Engineer: The target is the protein component of bacterial ribonuclease P: MQSRHRLTGSKRFSQIHVEGSSAANRLLVIRYLANGSDCSRFGFLVSKRIGNAVVRNRVKRRLREAVRLNPVKEGWDALFIARRGAETAGFQELKDATDNLLRRADLVDTRPQPTGPGQTVDQPASRDSTDVPTDGFA

The starting binder is a nanobody: QWQLVESGGGLVQAGGSLRLSCTASGFISGIYVMGWYRQTAGNEREWVAFIFDDGRSGYADSVKGRFTISRDNAKNTVYLQMNSLKPEDTAVYYCAAFNDDTLSNSWGQGTPVTVSS

Predicted starting complex, target first:
């Protein structure tokens, strides 16, 4: 994650955590607050109750990657907080949990492209049909 | 349900000290962050300090070096040691906590601190 998208500053962490709007699922909590700037910033908090430093850093890296894979709106500060279970979840489970919270917080940028949807080219799959969409939960 | 109960406020002369405490009453788990805010008449509530369950803490510039936040996780209690108090520290001090198991924020009812010159 680029440094301009990393949440910094202990005052801001406290404000977002205590004053921000929130949502949660089984694996994660999000706290978020508008920042009045042209870019969004993200922080990732993993308590010592989740695991040792190796485990905590792995969870943080996976959450950073999950956020990076989303088209997020600009102008927001957000904290993701790992709940118990995040340390044993697979990456796809963490990504699905991240995607769920970004949508519920209305942080996914869904603006139409300037050229419109009609310019999206549908290409038939020419390869093996074992390539199926990933299901978020079984 | 759970509540935050503050104590330790009062009247003190400039240069003096107070220790605030705040306890989450009732059975709770999942309090990741606790902190202190303060509010003077006619102004918005101002952040003072926070502390995470791993002991990491942060302070507003106006109190850094004078105030110390600490936490007893077993008692779900946070403390604010306020030294070298100034008249501009006069405010109602509020404890705040976030519970990541219930998604609830809780605020105490406030404890008044008056610092006289």
């Amino acid at each position: 994650m680029q440094s301009r998208h990393r949440l910094t500053g202990s005052k801001r962490f406290s404000q977002i955590h205590v004053e921000g709007s929130s949502a949660a699922n089984r694996l994660l909590v999000i706290r978020y607050l508008a920042n009045g700037s042209d870019c969004s910033r993200f922080g990732f908090l993993v308590s010592k109750r989740i695991g040792n430093a190796v485990v905590r850093n792995r969870v943080k890296r996976r959450l950073r990657e999950a956020v990076r894979l989303n088209p997020v709106k600009e102008g927001w500060d957000a904290l993701f907080i790992a709940r118990r279970g995040a340390e044993t979840a697979g990456f796809q489970e963490l990504k699905d949990a991240t995607d769920n919270l970004l949508r519920r917080a209305d942080l996914v940028d869904t603006r139409p492209q300037p050229t419109g949807p009609g310019q999206t080219v549908d290409q038939p799959a020419s390869r093996d049909s074992t390539d199926v969409p990933t299901d978020g939960f079984a | 349900q759970w509540q935050l109960v503050e104590s330790g406020g009062g009247l003190v002369q400039a240069g003096g000290s107070l220790r605030l405490s705040c306890t989450a009453s009732g059975f709770i788990s999942g309090i990741y962050v606790m902190g202190w805010y303060r509010q003077t008449a006619g102004n918005e509530r101002e952040w003072v300090a926070f502390i995470f369950d791993d002991g990491r803490s942060g302070y507003a510039d106006s109190v850094k070096g004078r105030f110390t936040i600490s936490r007893d996780n077993a008692k779900n209690t946070v403390y604010l040691q306020m030294n070298s108090l100034k008249p501009e520290d006069t405010a109602v001090y509020y404890c705040a906590a976030f519970n990541d198991d219930t998604l609830s924020n809780s605020w105490g009812q406030g404890t008044p601190v008056t610092v006289s010159s």

Where do they meet?

Analyst: The binder's CDR1 and CDR2 loops cover target Leu45 and Ser47 to Arg49. CDR3 reaches target His17, Arg83 and a strand surface including Val29 and Arg31. Framework residues Tyr37, Trp47 and Trp107 lie along the target helix from Ser10 to Val18. Numbering is sequential along each chain, not by an antibody scheme. Every structure, and every gain, loss or tie, is a computational estimate rather than a measurement.

Engineer: With the start as baseline, what do Phe98Tyr and Asp100Phe do in CDR3?

Analyst: The mutant is a far poorer predicted binder. Binder Phe98 rests against target His17 and Arg31, while Asp100 grazes target Val29, Ile81 and Arg83. The mutant has no reliable placement, so its contacts cannot explain the loss.

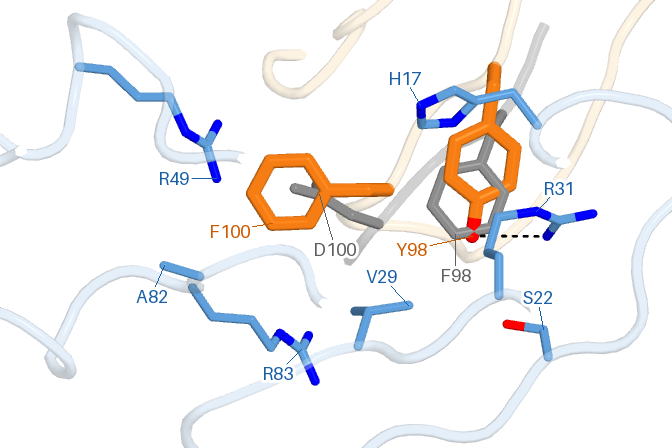
Phe98Tyr and Asp100Phe, with old side chains gray, new ones orange, and target residues including His17, Val29 and Arg31 blue. These views use one predicted model apiece and draw its polar contacts as dashes; the text follows the consensus of the predictions, so the two can differ.

Engineer: What about Arg56Tyr, Gly58Asp and Asp101Ala?

Analyst: A large predicted loss, with no dependable pose. In CDR2, Arg56 has no steady partner and Gly58 only brushes target Ser10, while CDR3's Asp101 makes a backbone hydrogen bond to target Arg83. Any of the three changes could be responsible.

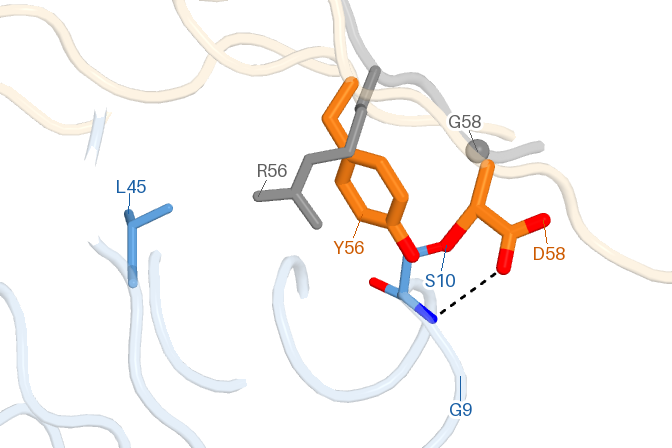
Arg56Tyr and Gly58Asp with target Gly9, Ser10 and Leu45.

Engineer: And Phe52Met, Asp53Thr and Asn105Trp?

Analyst: The predicted effect is strongly negative. In the baseline, Phe52 contacts target Leu45, Asp53 bonds to target Ser47 and Arg49, and Asn105 hydrogen-bonds to target Arg31. Threonine cannot keep the salt bridge to Arg49, which may contribute, but the new arrangement is uncertain.

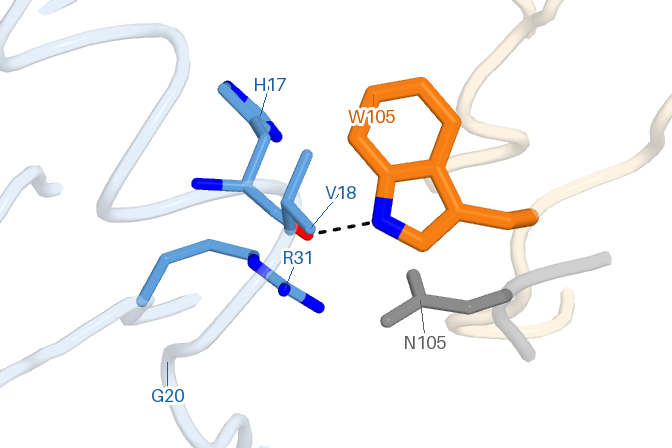
Asn105Trp with target His17, Val18, Gly20 and Arg31.

Engineer: How do Phe50Leu and Asp100Gly fare?

Analyst: The predicted effect is about neutral, so the baseline stays. Binder position 50 trades target Ser10 for Ser14 and Phe137, position 100 remains marginal, and Leu103 loses target Ala23. The aspartate at 100 seems to contribute little.

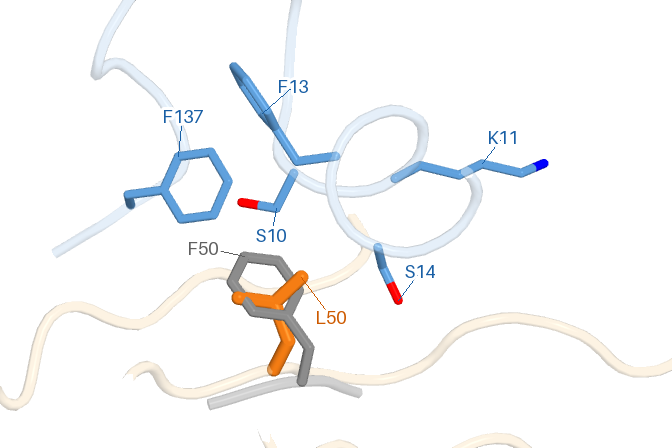
Phe50Leu with target Ser10, Phe13, Ser14 and Phe137.

Engineer: Gly58Ser with Tyr59Ile, both in CDR2?

Analyst: Roughly level by the score, and neither is kept. Binder Ser58 hydrogen-bonds to target Ser10, which glycine only skims, while position 59 has no lasting contact either way. An added hydrogen bond need not improve a design, perhaps because it replaces bonds to water.

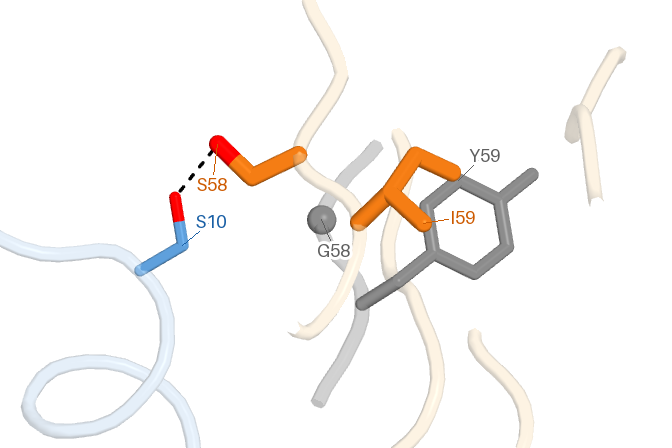
Gly58Ser and Tyr59Ile with target Ser10.

Engineer: What happens with Asp54Met and Asp100Tyr?

Analyst: This is a far better predicted binder and becomes the baseline. Where aspartate hardly reaches the target, Tyr100 packs against target His17, Leu45 and Ile81 and hydrogen-bonds to His17. Binder position 54 gives up target Lys48. The pose shifts, drawing binder Gly30 to target Arg49 and Tyr32 off target Leu45 and Ser47. Covering the largely nonpolar patch plausibly helps, though the changes are not separated.

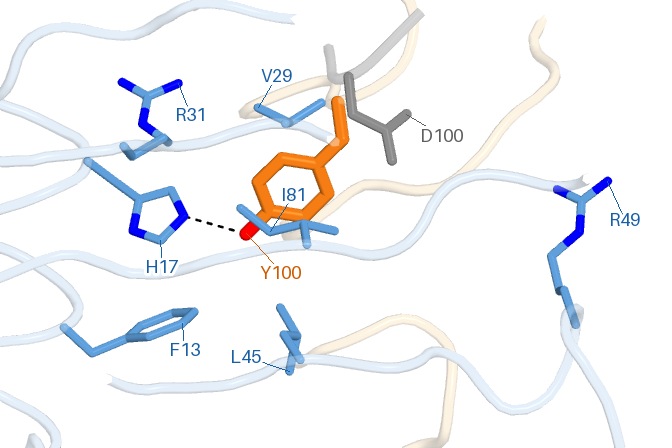
Asp100Tyr with target His17, Leu45, Ile81 and their neighbours.

Engineer: On that baseline, Tyr32Phe and Asp101Arg?

Analyst: The mutant is far inferior by the score. In a shifted pose, the previously idle binder position 32 meets target Phe137, but position 101 loses its backbone bond to target Arg83, and Gly30 its bond to target Arg49. Repulsion between the new arginine and Arg83 may play a part.

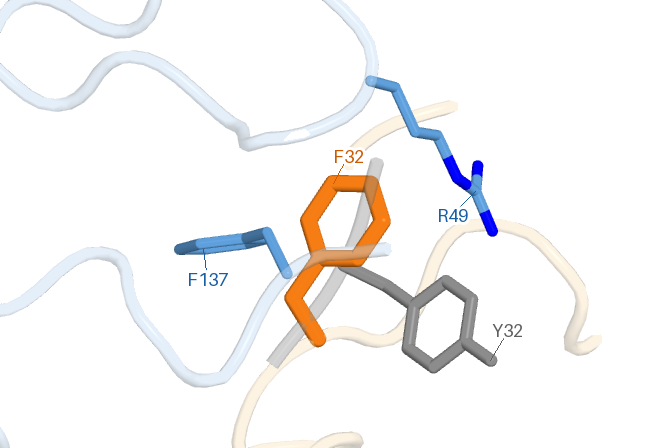
Tyr32Phe with target Arg49 and Phe137.

Engineer: What of Asp53Leu and Asp101Trp?

Analyst: They bring a large predicted loss. Binder Asp53 hydrogen-bonds to target Ser47, and Asp101 to target Arg83, whereas the mutant cannot be placed with confidence. Swapping two acids for hydrophobic groups probably suits this basic surface poorly.

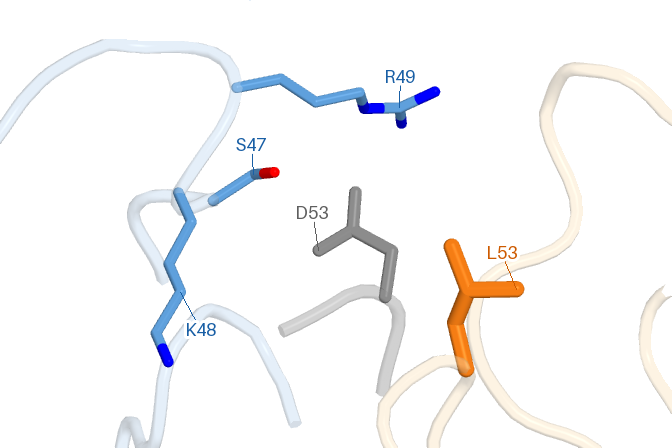
Asp53Leu with target Ser47, Lys48 and Arg49.

Engineer: Tyr100Phe together with Asn105Thr?

Analyst: A much poorer predicted binder. Phe100 keeps the packing against target His17, Leu45 and Ile81 but lacks the hydroxyl that bonds to His17. Thr105 drops asparagine's bond to the His17 backbone, and binder Asp101 loses its bond to target Arg83. Packing alone apparently cannot compensate for these polar losses.

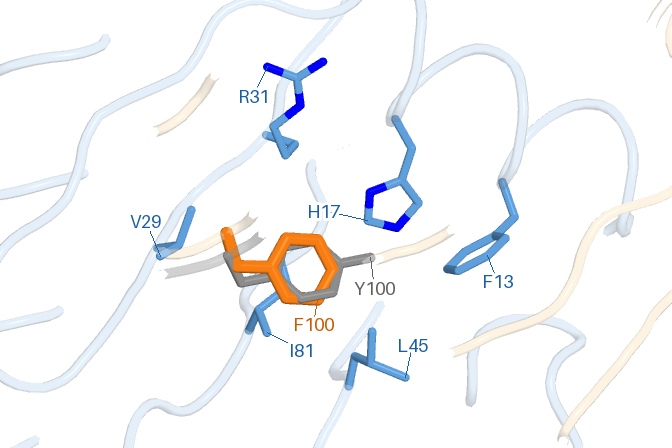
Tyr100Phe with target Phe13, His17, Leu45 and Ile81.

Engineer: And Phe98Gly with Tyr100Gly?

Analyst: The predicted effect is heavily negative. Both binder rings lean on target His17, whereas the glycines scarcely touch it and the nanobody sits differently. Lost packing and a floppier CDR3 are both likely causes.

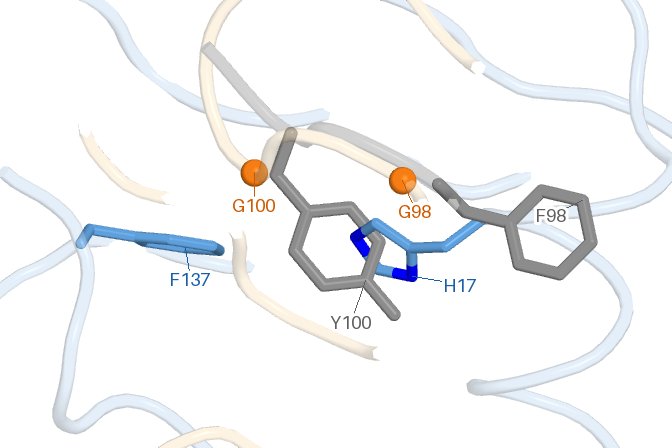
Tyr100Gly and Phe98Gly with target His17 and Phe137, the old binder overlaid on the new pose.

Engineer: How about Tyr32Phe, Met54Asp and Tyr100Thr?

Analyst: A predicted gain, and all three carry forward. The pose shifts, and binder position 32 goes from no steady contact to covering target His17, Leu45 and Ile81, while the smaller Thr100 moves to target Val29. The restored Asp54, unlike methionine, bonds to the backbone of target Lys48. Tyr32Phe also appears in a losing mutant that retains Tyr100, so its value may depend on position 100 vacating the patch.

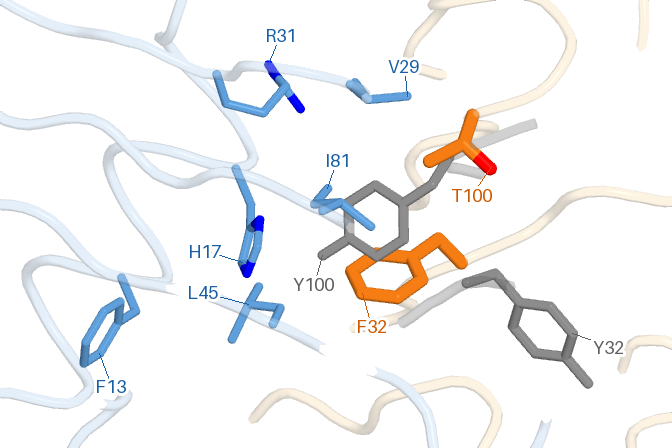
Tyr100Thr and Tyr32Phe with target His17, Val29, Leu45 and Ile81.

Engineer: From there, Phe52Leu and Gly58Asp?

Analyst: The mutant is superior by the score and is the new baseline. Binder position 52 leaves target His17 and Leu45 for Phe13, a suitably nonpolar partner for leucine. Asp58 turns a faint contact with target Ser10 into packing and a hydrogen bond, though binder Tyr37 loses a bond to target Ser14. Neither change can take sole credit, but Asp58, also part of an earlier loss, is tolerated here.

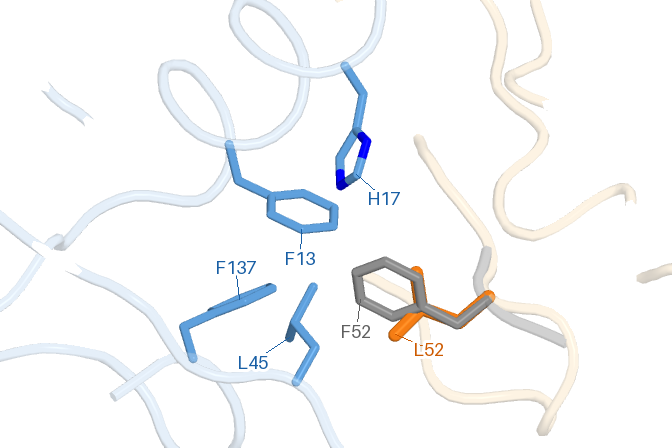
Phe52Leu with target Phe13, His17, Leu45 and Phe137.

Engineer: What do Asp54Glu and Asn105Tyr give?

Analyst: A poorer predicted binder. Glu54 still touches target Lys48 but loses the bond to its backbone. Tyr105 lies against target His17 and Val18, replacing hydrogen bonds to His17 and Arg31, and binder Asp53 loses its salt bridge to target Arg49. The shorter side chains seem to position their polar groups better.

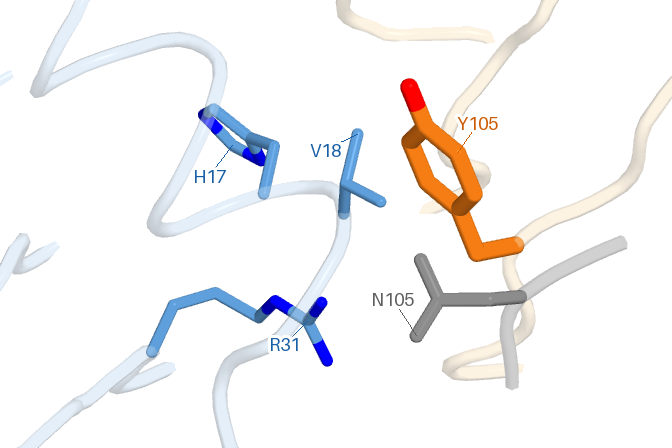
Asn105Tyr with target His17, Val18 and Arg31.

Engineer: Phe32Thr, Asp58Tyr and Ala96Tyr?

Analyst: The predicted loss is large. Binder Thr32 abandons target His17, Leu45 and Ile81, and Tyr58 loses the bond to target Ser10. In CDR3, Tyr96 reaches further than alanine, contacting target His17 and Val18 and bonding to the His17 backbone, but that apparently falls short of compensating.

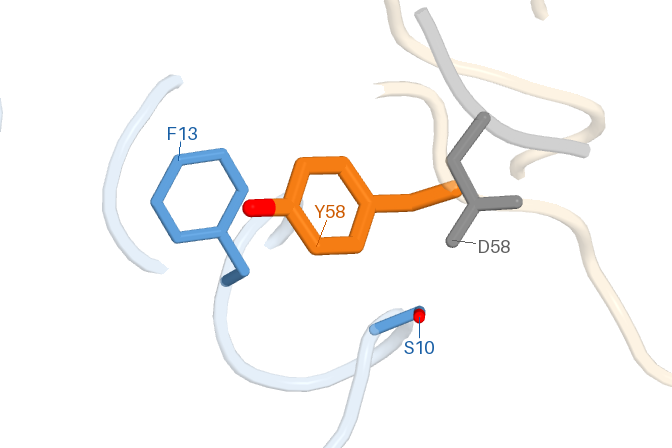
Asp58Tyr with target Ser10 and Phe13.

Engineer: And Phe32Met, Leu52Val and Phe98Glu?

Analyst: Far inferior by the score. The changes disturb three packing sites: binder Phe32 on the patch around target Leu45, Leu52 on target Phe13, and Phe98 on target Arg31. Glutamate might seem a natural partner for arginine, but no trustworthy pose emerges to show such a pairing.

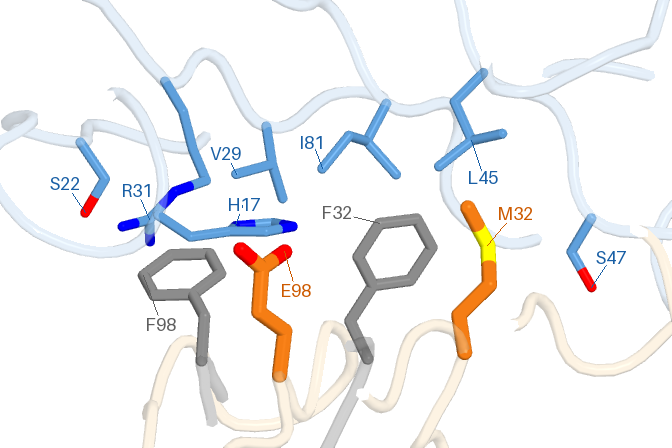
Phe32Met and Phe98Glu with target His17, Arg31, Leu45 and Ile81.

Engineer: Which design ranks highest overall?

Analyst: The one differing from the start by Tyr32Phe, Phe52Leu, Gly58Asp and Asp100Thr. It is a far better predicted binder than the start, with a confidently modelled interface: QWQLVESGGGLVQAGGSLRLSCTASGFISGIFVMGWYRQTAGNEREWVAFILDDGRSDYADSVKGRFTISRDNAKNTVYLQMNSLKPEDTAVYYCAAFNTDTLSNSWGQGTPVTVSS

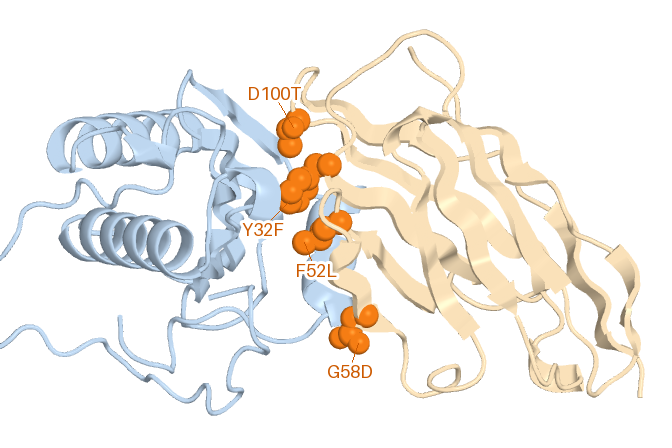
The whole final complex, target pale blue and binder pale orange, with side chains that differ from the start as orange spheres.

Engineer: So what does this target want from a binder?

Analyst: The predictions favor an aromatic ring on target His17, Leu45 and Ile81, best supplied by binder Phe32 alongside a small Thr100. Around it they favor nonpolar packing: binder Phe50 and Leu52 on target Phe13, Phe98 on target Arg31, Leu103 on the target's strands, and the framework aromatics along its helix.

They also favor short polar side chains. Binder Asp53 and Asp101 form salt bridges with target Arg49 and Arg83, Asp54 and Asp58 hydrogen-bond to target Lys48 and Ser10, and Asn105 links target His17 and Arg31.

Mutants that strip the ring from the central patch, or replace binder Asp53, Phe98, Asp101 or Asn105, all rank lower. Those are the changes to avoid, though each comes with others, so its individual cost remains an inference.